The surface that the binder covers on this HIT domain-containing protein, from a Deltaproteobacteria bacterium, consists of an exposed β-strand and the largely hydrophobic patch between that strand and the neighbouring helices. The binder is a 70-residue minibinder. All structures and binding outcomes described here are predicted, and none has been measured.

Target sequence: MWAPWRMELVSKGETPSGCIFCELPLERDDRKNLILGRTGRTFAMLNKYPYNNGHLMVIPRQHASDVHALSEGDYQELSEMLRVALRLVGRGYAPHGANLGMNLGRVAGAGIADHLHWHVVPRWGGDTNFMPVLTDTKVMVEHLNASWERLRPLFDAEYRRGAAVTSW

Starting binder: MSVIVEIDGKEYEIPVGSLWIFITKDKVYFVYVNEKGNYIIREVEKKDIKEEELLDKGFKFMREFLEKIQ

In the starting model, the binder's third strand pairs with the target, with backbone hydrogen bonds running from binder G17, L19, I21 and I23 to target L104, M102, L100 and A98, respectively. The binder's helix lies alongside, resting L55 and F59 on the patch around target W118. Each mutant is made from, and compared with, the best design so far, termed the incumbent.

Incorporating F22Y is predicted to reduce affinity sharply. Binder F22, on the pairing strand, lies against target N99, as does the tyrosine. Elsewhere, binder P15 reaches target W5 and binder K10 loses its salt bridge to target D127. The added hydroxyl may be poorly accommodated, but the contacts do not account for so large a loss.

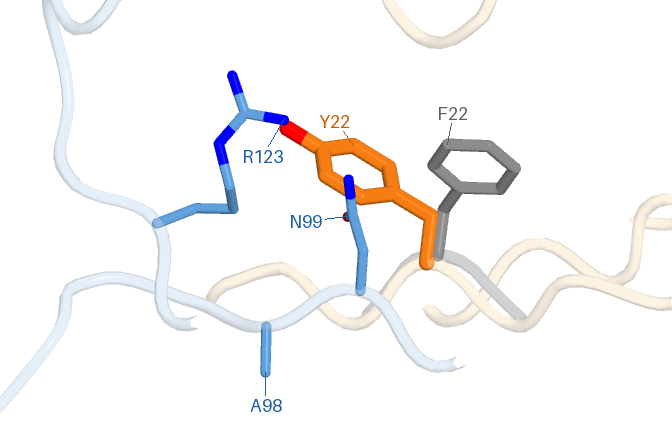
F22Y near target A98, N99 and R123, with the old side chain gray, the new one orange and target residues blue. In every panel, a dashed line is a polar contact in that particular model; the text goes by what most predictions agree on, which may be fewer bonds.

Predicted binding after D56S/F59A deteriorates. In the binder's helix, D56 hydrogen-bonds to target Y75, while F59 nestles among target V67, Y75, L104 and W118. Serine only grazes Y75, and alanine has no lasting contact. Emptying a hydrophobic pocket is a plausible cost, although it cannot be separated from the lost hydrogen bond.

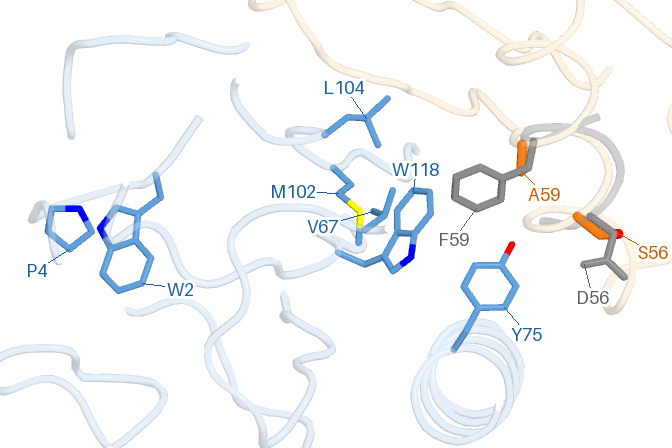
D56S/F59A with target V67, Y75, L104 and W118.

V16E seems, in the model, to leave affinity intact. The valine sits in a binder loop and merely brushes target V107 and A108, and the glutamate makes no persistent contact. A position this peripheral apparently tolerates a charge. The mutation is not retained.

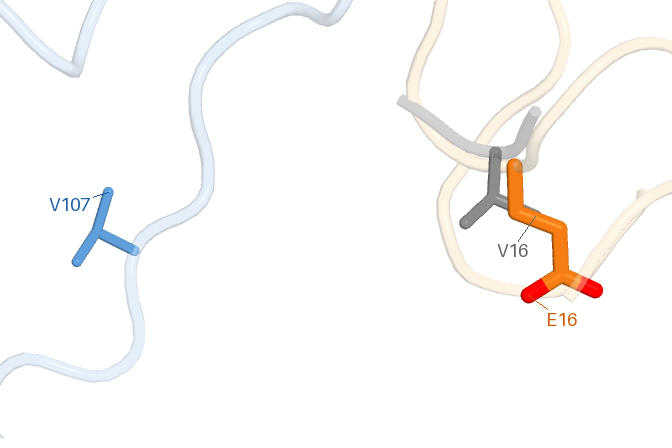
V16E beside target V107.

Introduced into the binder, S18A/M62Q gives a predicted affinity that is severely compromised, and the complex can no longer be modelled with confidence. In the incumbent, S18 on the pairing strand lies lightly against target M102, N103 and L104, and M62 in the helix skims L104. Losing a hydroxyl or placing a polar amide near leucine could each matter, but such faint contacts do not settle the cause.

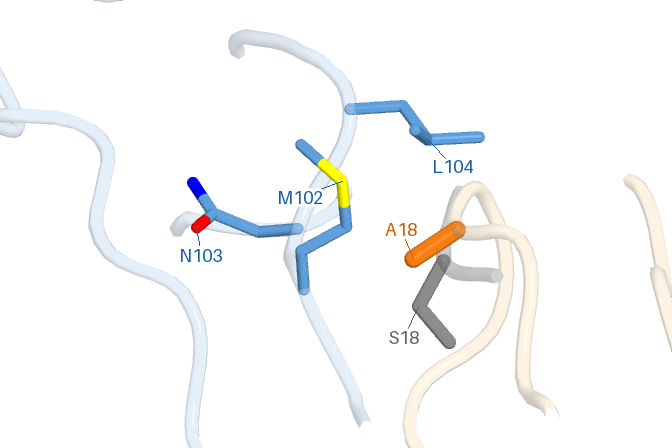
S18A, superimposed on the incumbent's pose, with target M102, N103 and L104.

On prediction, R63E/L66M seems binding-neutral. Neither of these helix residues engages the target in the incumbent. The glutamate acquires a hydrogen bond to target H68, the methionine remains free, and binder Y12 settles against target R123. An exposed hydrogen bond competes with water and may therefore add little. The incumbent stands.

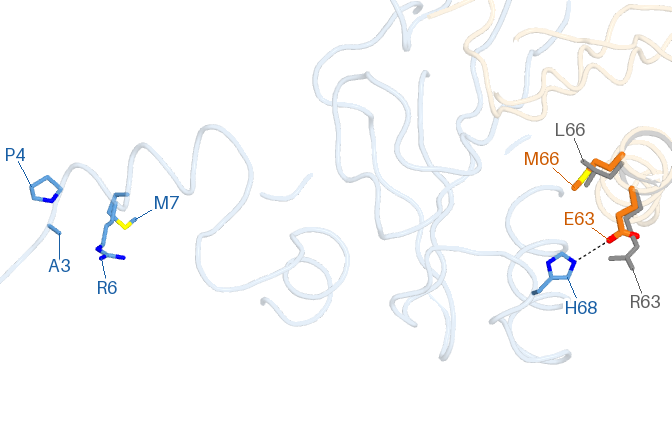
R63E/L66M near target P4, R6, M7 and H68.

Incorporating E13P/T24E is expected to boost affinity. Binder position 13, in the second strand, is clear of the target before and after. T24, in the loop following the pairing strand, just reaches target H96, whereas the glutamate has no stable partner in this model. Binder K10 loses both its salt bridge to target D127 and its unfavourable proximity to target R123. These contacts offer no clear explanation for the gain. Both mutations enter the incumbent.

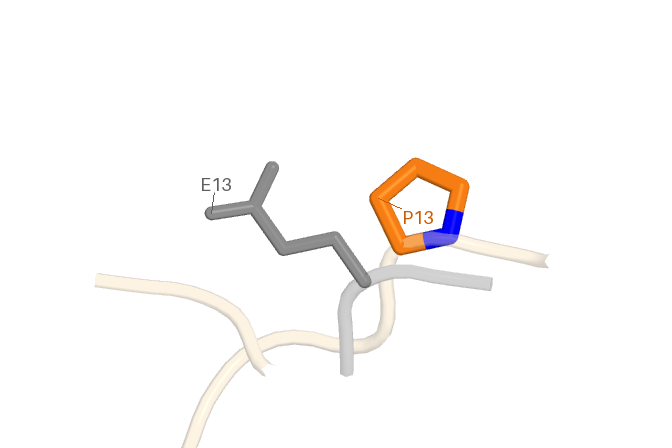
E13P, with no target residue close enough to be drawn.

Modelled binding after Y12S/E24D deteriorates drastically, leaving no reliable placement of the binder. Beforehand, Y12 in the binder's second strand only grazes target R123, and E24 holds no regular contact. The mutations remove an aromatic ring and shorten an acidic side chain, which might disturb the binder's own structure, but the interface does not reveal why the effect is so great.

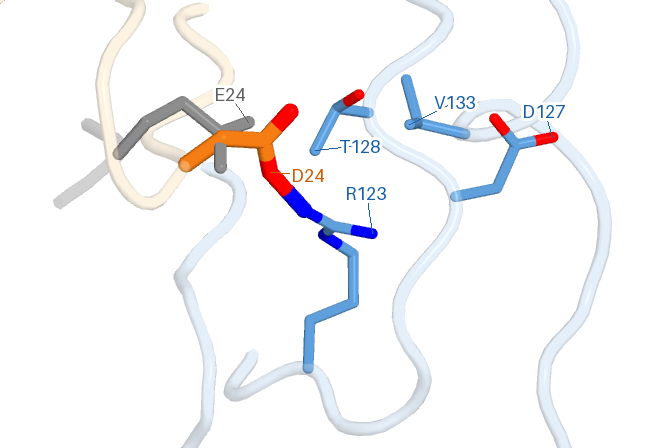
E24D near target R123, D127, T128 and V133.

E51Y seems to enhance predicted affinity. In the binder's helix, the glutamate rests only on target R83. The tyrosine lies against target R83, L86 and W168 and hydrogen-bonds to the backbone at S79 and R83, while binder W20 and K46 pick up target V121 and W168, respectively. A ring with a polar tip probably suits this site because it covers nonpolar surface while still satisfying backbone groups. This mutant becomes the incumbent.

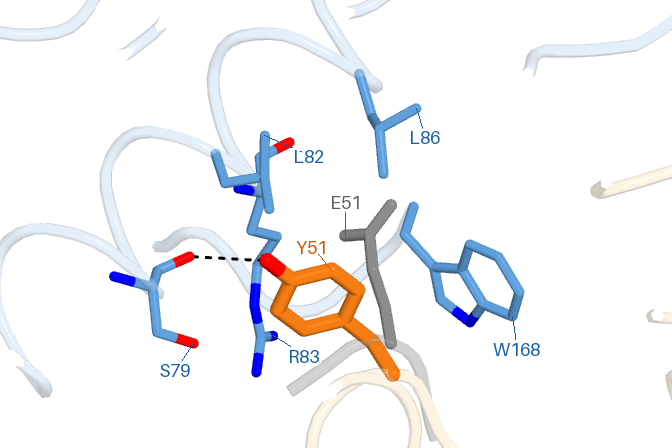
E51Y among target S79, L82, R83, L86 and W168.

Introduced into the binder's helix, E52S/F59Y gives a computed affinity that is heavily compromised. Binder E52 forms a salt bridge with target R83, which serine cannot replace. Tyrosine at 59 keeps the phenylalanine's contacts with target V67 and W118 and adds M102, but it brings a hydroxyl into a hydrophobic pocket. The lost ion pair and the cost of burying that hydroxyl may both contribute.

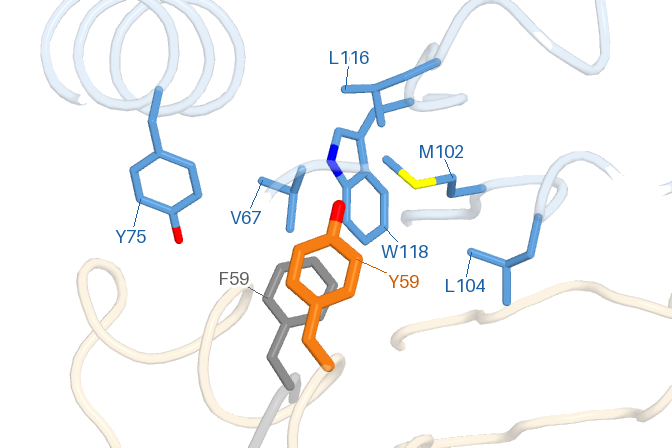
F59Y with target V67, Y75, M102, L104 and W118.

In the model, Y32I/M62F seems neutral for binding. Binder Y32, in the fourth strand, and M62, in the helix, both lean on target L104. Isoleucine gives up that contact, phenylalanine preserves it, and binder F59 gains target Y75 and M102. One hydrophobic partner at this edge may suffice, or the effects may cancel. Neither mutation is kept.

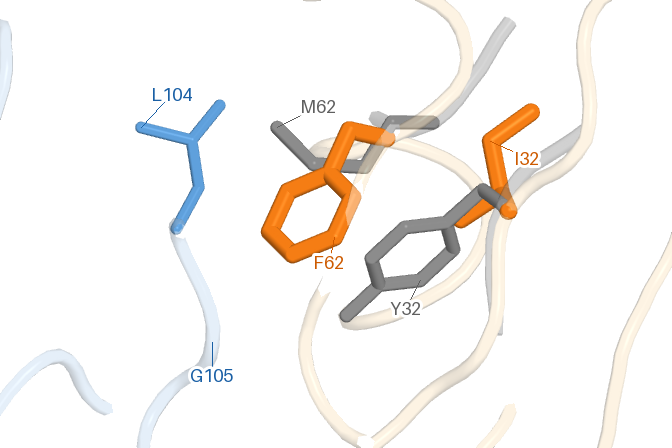
Y32I/M62F beside target L104 and G105.

Incorporating I40A/E52S is predicted to reduce affinity. Serine still touches target R83 but forfeits the salt bridge, and binder Y51 loses its hydrogen bond to the backbone of target S79. Position 40, in the binder's fifth strand, meets the target as neither isoleucine nor alanine, so any effect there is presumably on the binder's fold.

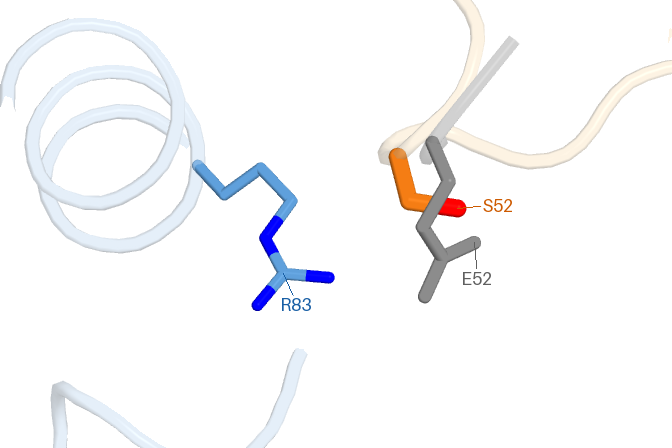
E52S beside target R83.

Binding after I14V/I40A is likewise computed to deteriorate. I14, in the binder's second strand, brushes target F130 and M131, and the shorter valine withdraws from them. Position 40 again makes no contact. Both mutants containing I40A fare poorly, which would fit a loss of internal packing, although that mutation is never tested alone.

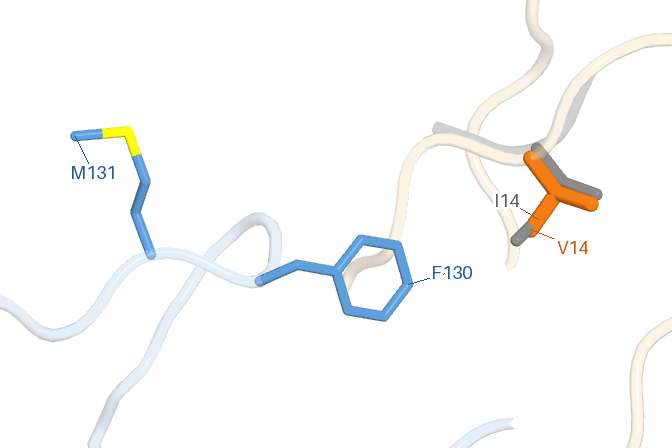
I14V near target F130 and M131.

Y12V/F59Y seems to diminish predicted affinity greatly. Binder Y12 now lies on target R123 and F130, and valine retains only F130. Tyrosine at 59 extends the contacts with target V67 and W118 to Y75 and M102, and even hydrogen-bonds to W118. This richer network accompanies another large loss with F59Y, suggesting that the bond does not repay the burial of a polar group.

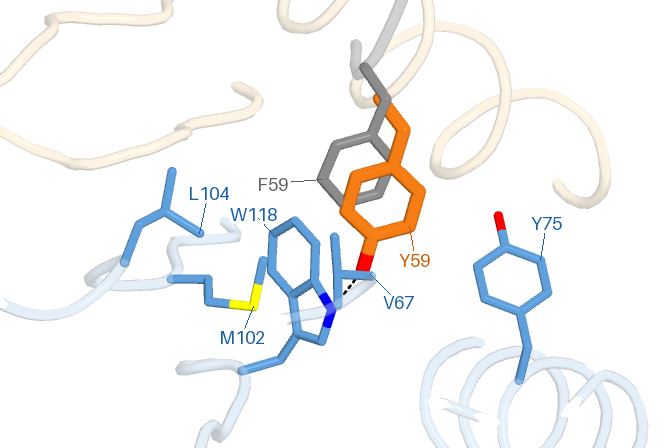
F59Y among target V67, Y75, M102, L104 and W118.

Introduced into the binder, Y12V/L55A gives a predicted affinity that is improved. Valine lets go of target R123 and F130, and alanine only skims target S79, L82 and W118, against which the leucine was packed. Meanwhile, binder I21 gains packing with target L100 and W118, and binder I23 gains a backbone hydrogen bond to target R123. A smaller residue on the helix may let the strand seat more closely, although neither mutation is isolated. Since Y12V is tolerated here, F59Y is the likelier cause of the preceding loss. Both Y12V and L55A are carried forward.

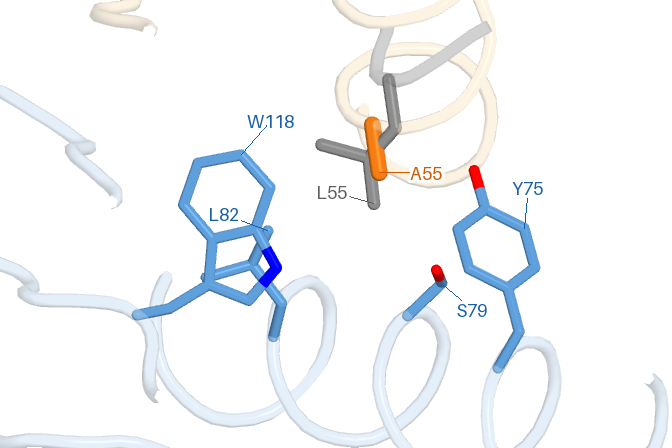
L55A facing target Y75, S79, L82 and W118.

By prediction, W20N/I23A seems to hurt binding badly. On the pairing strand, binder W20 covers target N99, L100 and G101, while I23 meets target L86 and L100 and makes backbone bonds to A98 and R123. In the mutant the binder shifts: asparagine turns to target W5, alanine keeps only glancing contacts, and binder F22, Y51 and D56 lose interactions too. The large side chains probably help hold the strand in place.

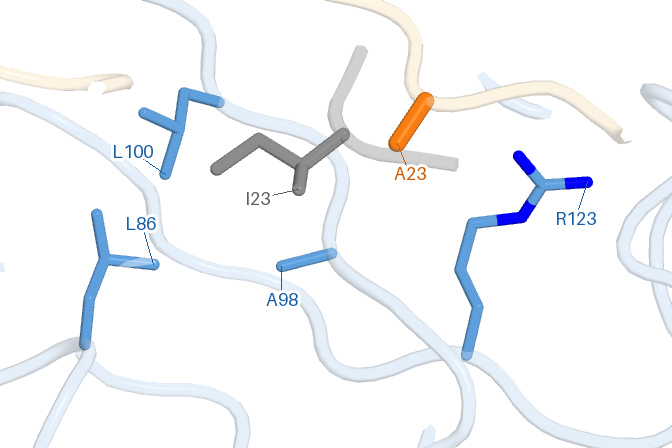
I23A with target L86, A98, L100 and R123.

Incorporating I23F is expected to reduce affinity. The ring leaves target L86 and L100 for H96, G97 and A98. The backbone bond to target R123 survives, but that to A98 gives way to one with N99. Binder W20 and F22 also lose target N99, and binder I21 loses target W118. Phenylalanine appears too bulky for the isoleucine's niche, disturbing the whole strand.

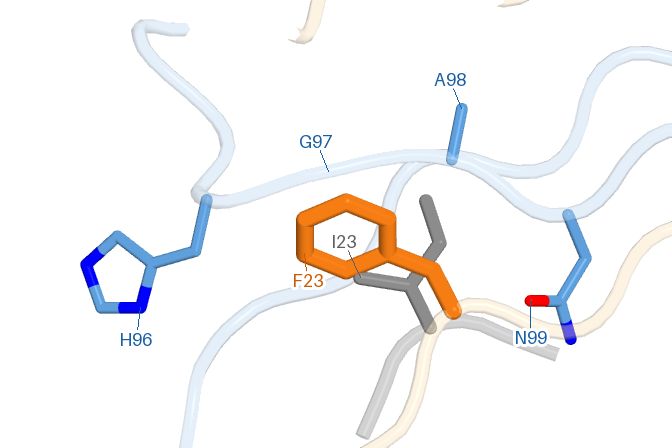
I23F with target H96, G97, A98 and N99, the incumbent being superimposed on the mutant's pose.

Modelled binding after I21Y/I23L deteriorates markedly. Tyrosine preserves binder I21's backbone bond to target L100 and its packing with L100 and W118, though it adds bulk and polarity. Leucine at 23 touches only target A98, losing the isoleucine's backbone bonds and its contacts with L86 and L100, and binder Y51 also parts from target L86. The mutations are confounded, but the pattern suggests that isoleucine's β-branched shape matters as well as its hydrophobicity.

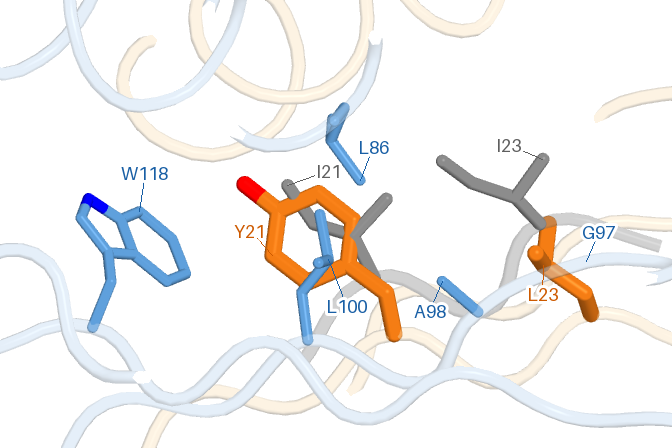
I21Y/I23L with target L86, A98, L100 and W118.

P15K/D56E seems to diminish computed affinity. At the end of the binder's second strand, proline grazes target N103, whereas lysine reaches target L134. In the helix, D56 packs against target Y75 and hydrogen-bonds to it, but glutamate scarcely meets it. As with serine, losing this interaction accompanies a poorer result, so both length and charge may matter, although the removal of proline could also contribute.

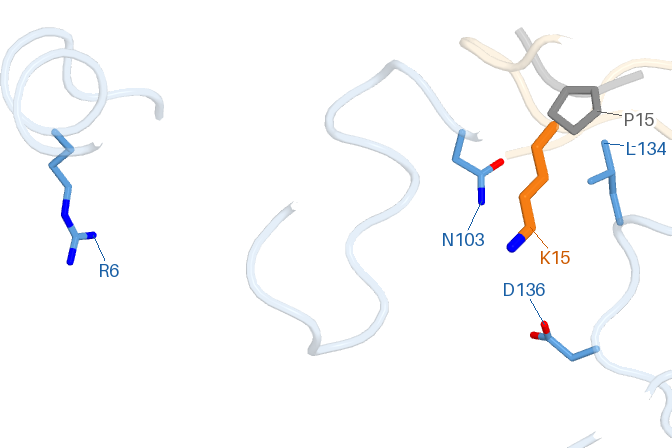
P15K near target R6, N103, L134 and D136.

The best design overall is thus the incumbent carrying Y12V/E13P/T24E/E51Y/L55A. It is predicted to bind far better than the starting design, with a confidently modelled interface in which binder E24 now forms a salt bridge with target R123.

Final binder: MSVIVEIDGKEVPIPVGSLWIFIEKDKVYFVYVNEKGNYIIREVEKKDIKYEELADKGFKFMREFLEKIQ

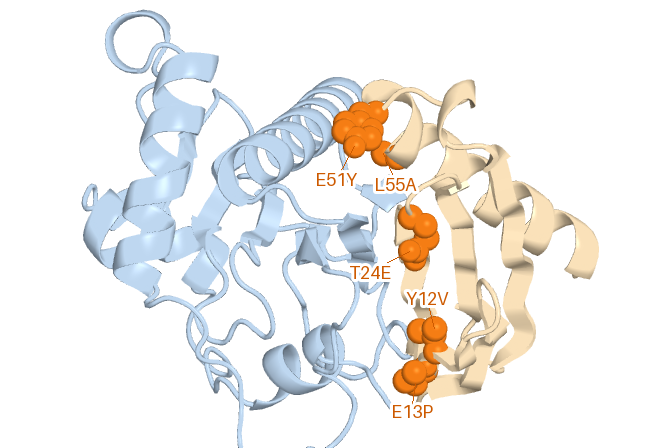
The final complex, with the target pale blue, the binder pale orange and the side chains that differ from the start as orange spheres.

The predictions favor a binder that pairs its backbone with target A98 to L104 and supports that pairing with closely fitting side chains. On the binder's strand, these are isoleucines at 21 and 23, facing target L100, W118 and L86, and the aromatics W20 and F22 over target N99. On the helix, the preferred residues are tyrosine at 51 against target R83 and L86, glutamate at 52 beside R83, aspartate at 56 for target Y75, and phenylalanine at 59 in the pocket around target W118, with a hydrophobic residue at 62 covering target L104. Alanine at 55 is favored, at least together with valine at 12.

The models argue against adding a hydroxyl at binder position 22 or 59, reshaping I23 or shrinking I40, although only F22Y and I23F are tested alone. Peripheral positions such as 16, 63 and 66 accept change with little predicted effect. This target appears to reward a well-seated strand and a snug nonpolar fit more than it rewards additional contacts.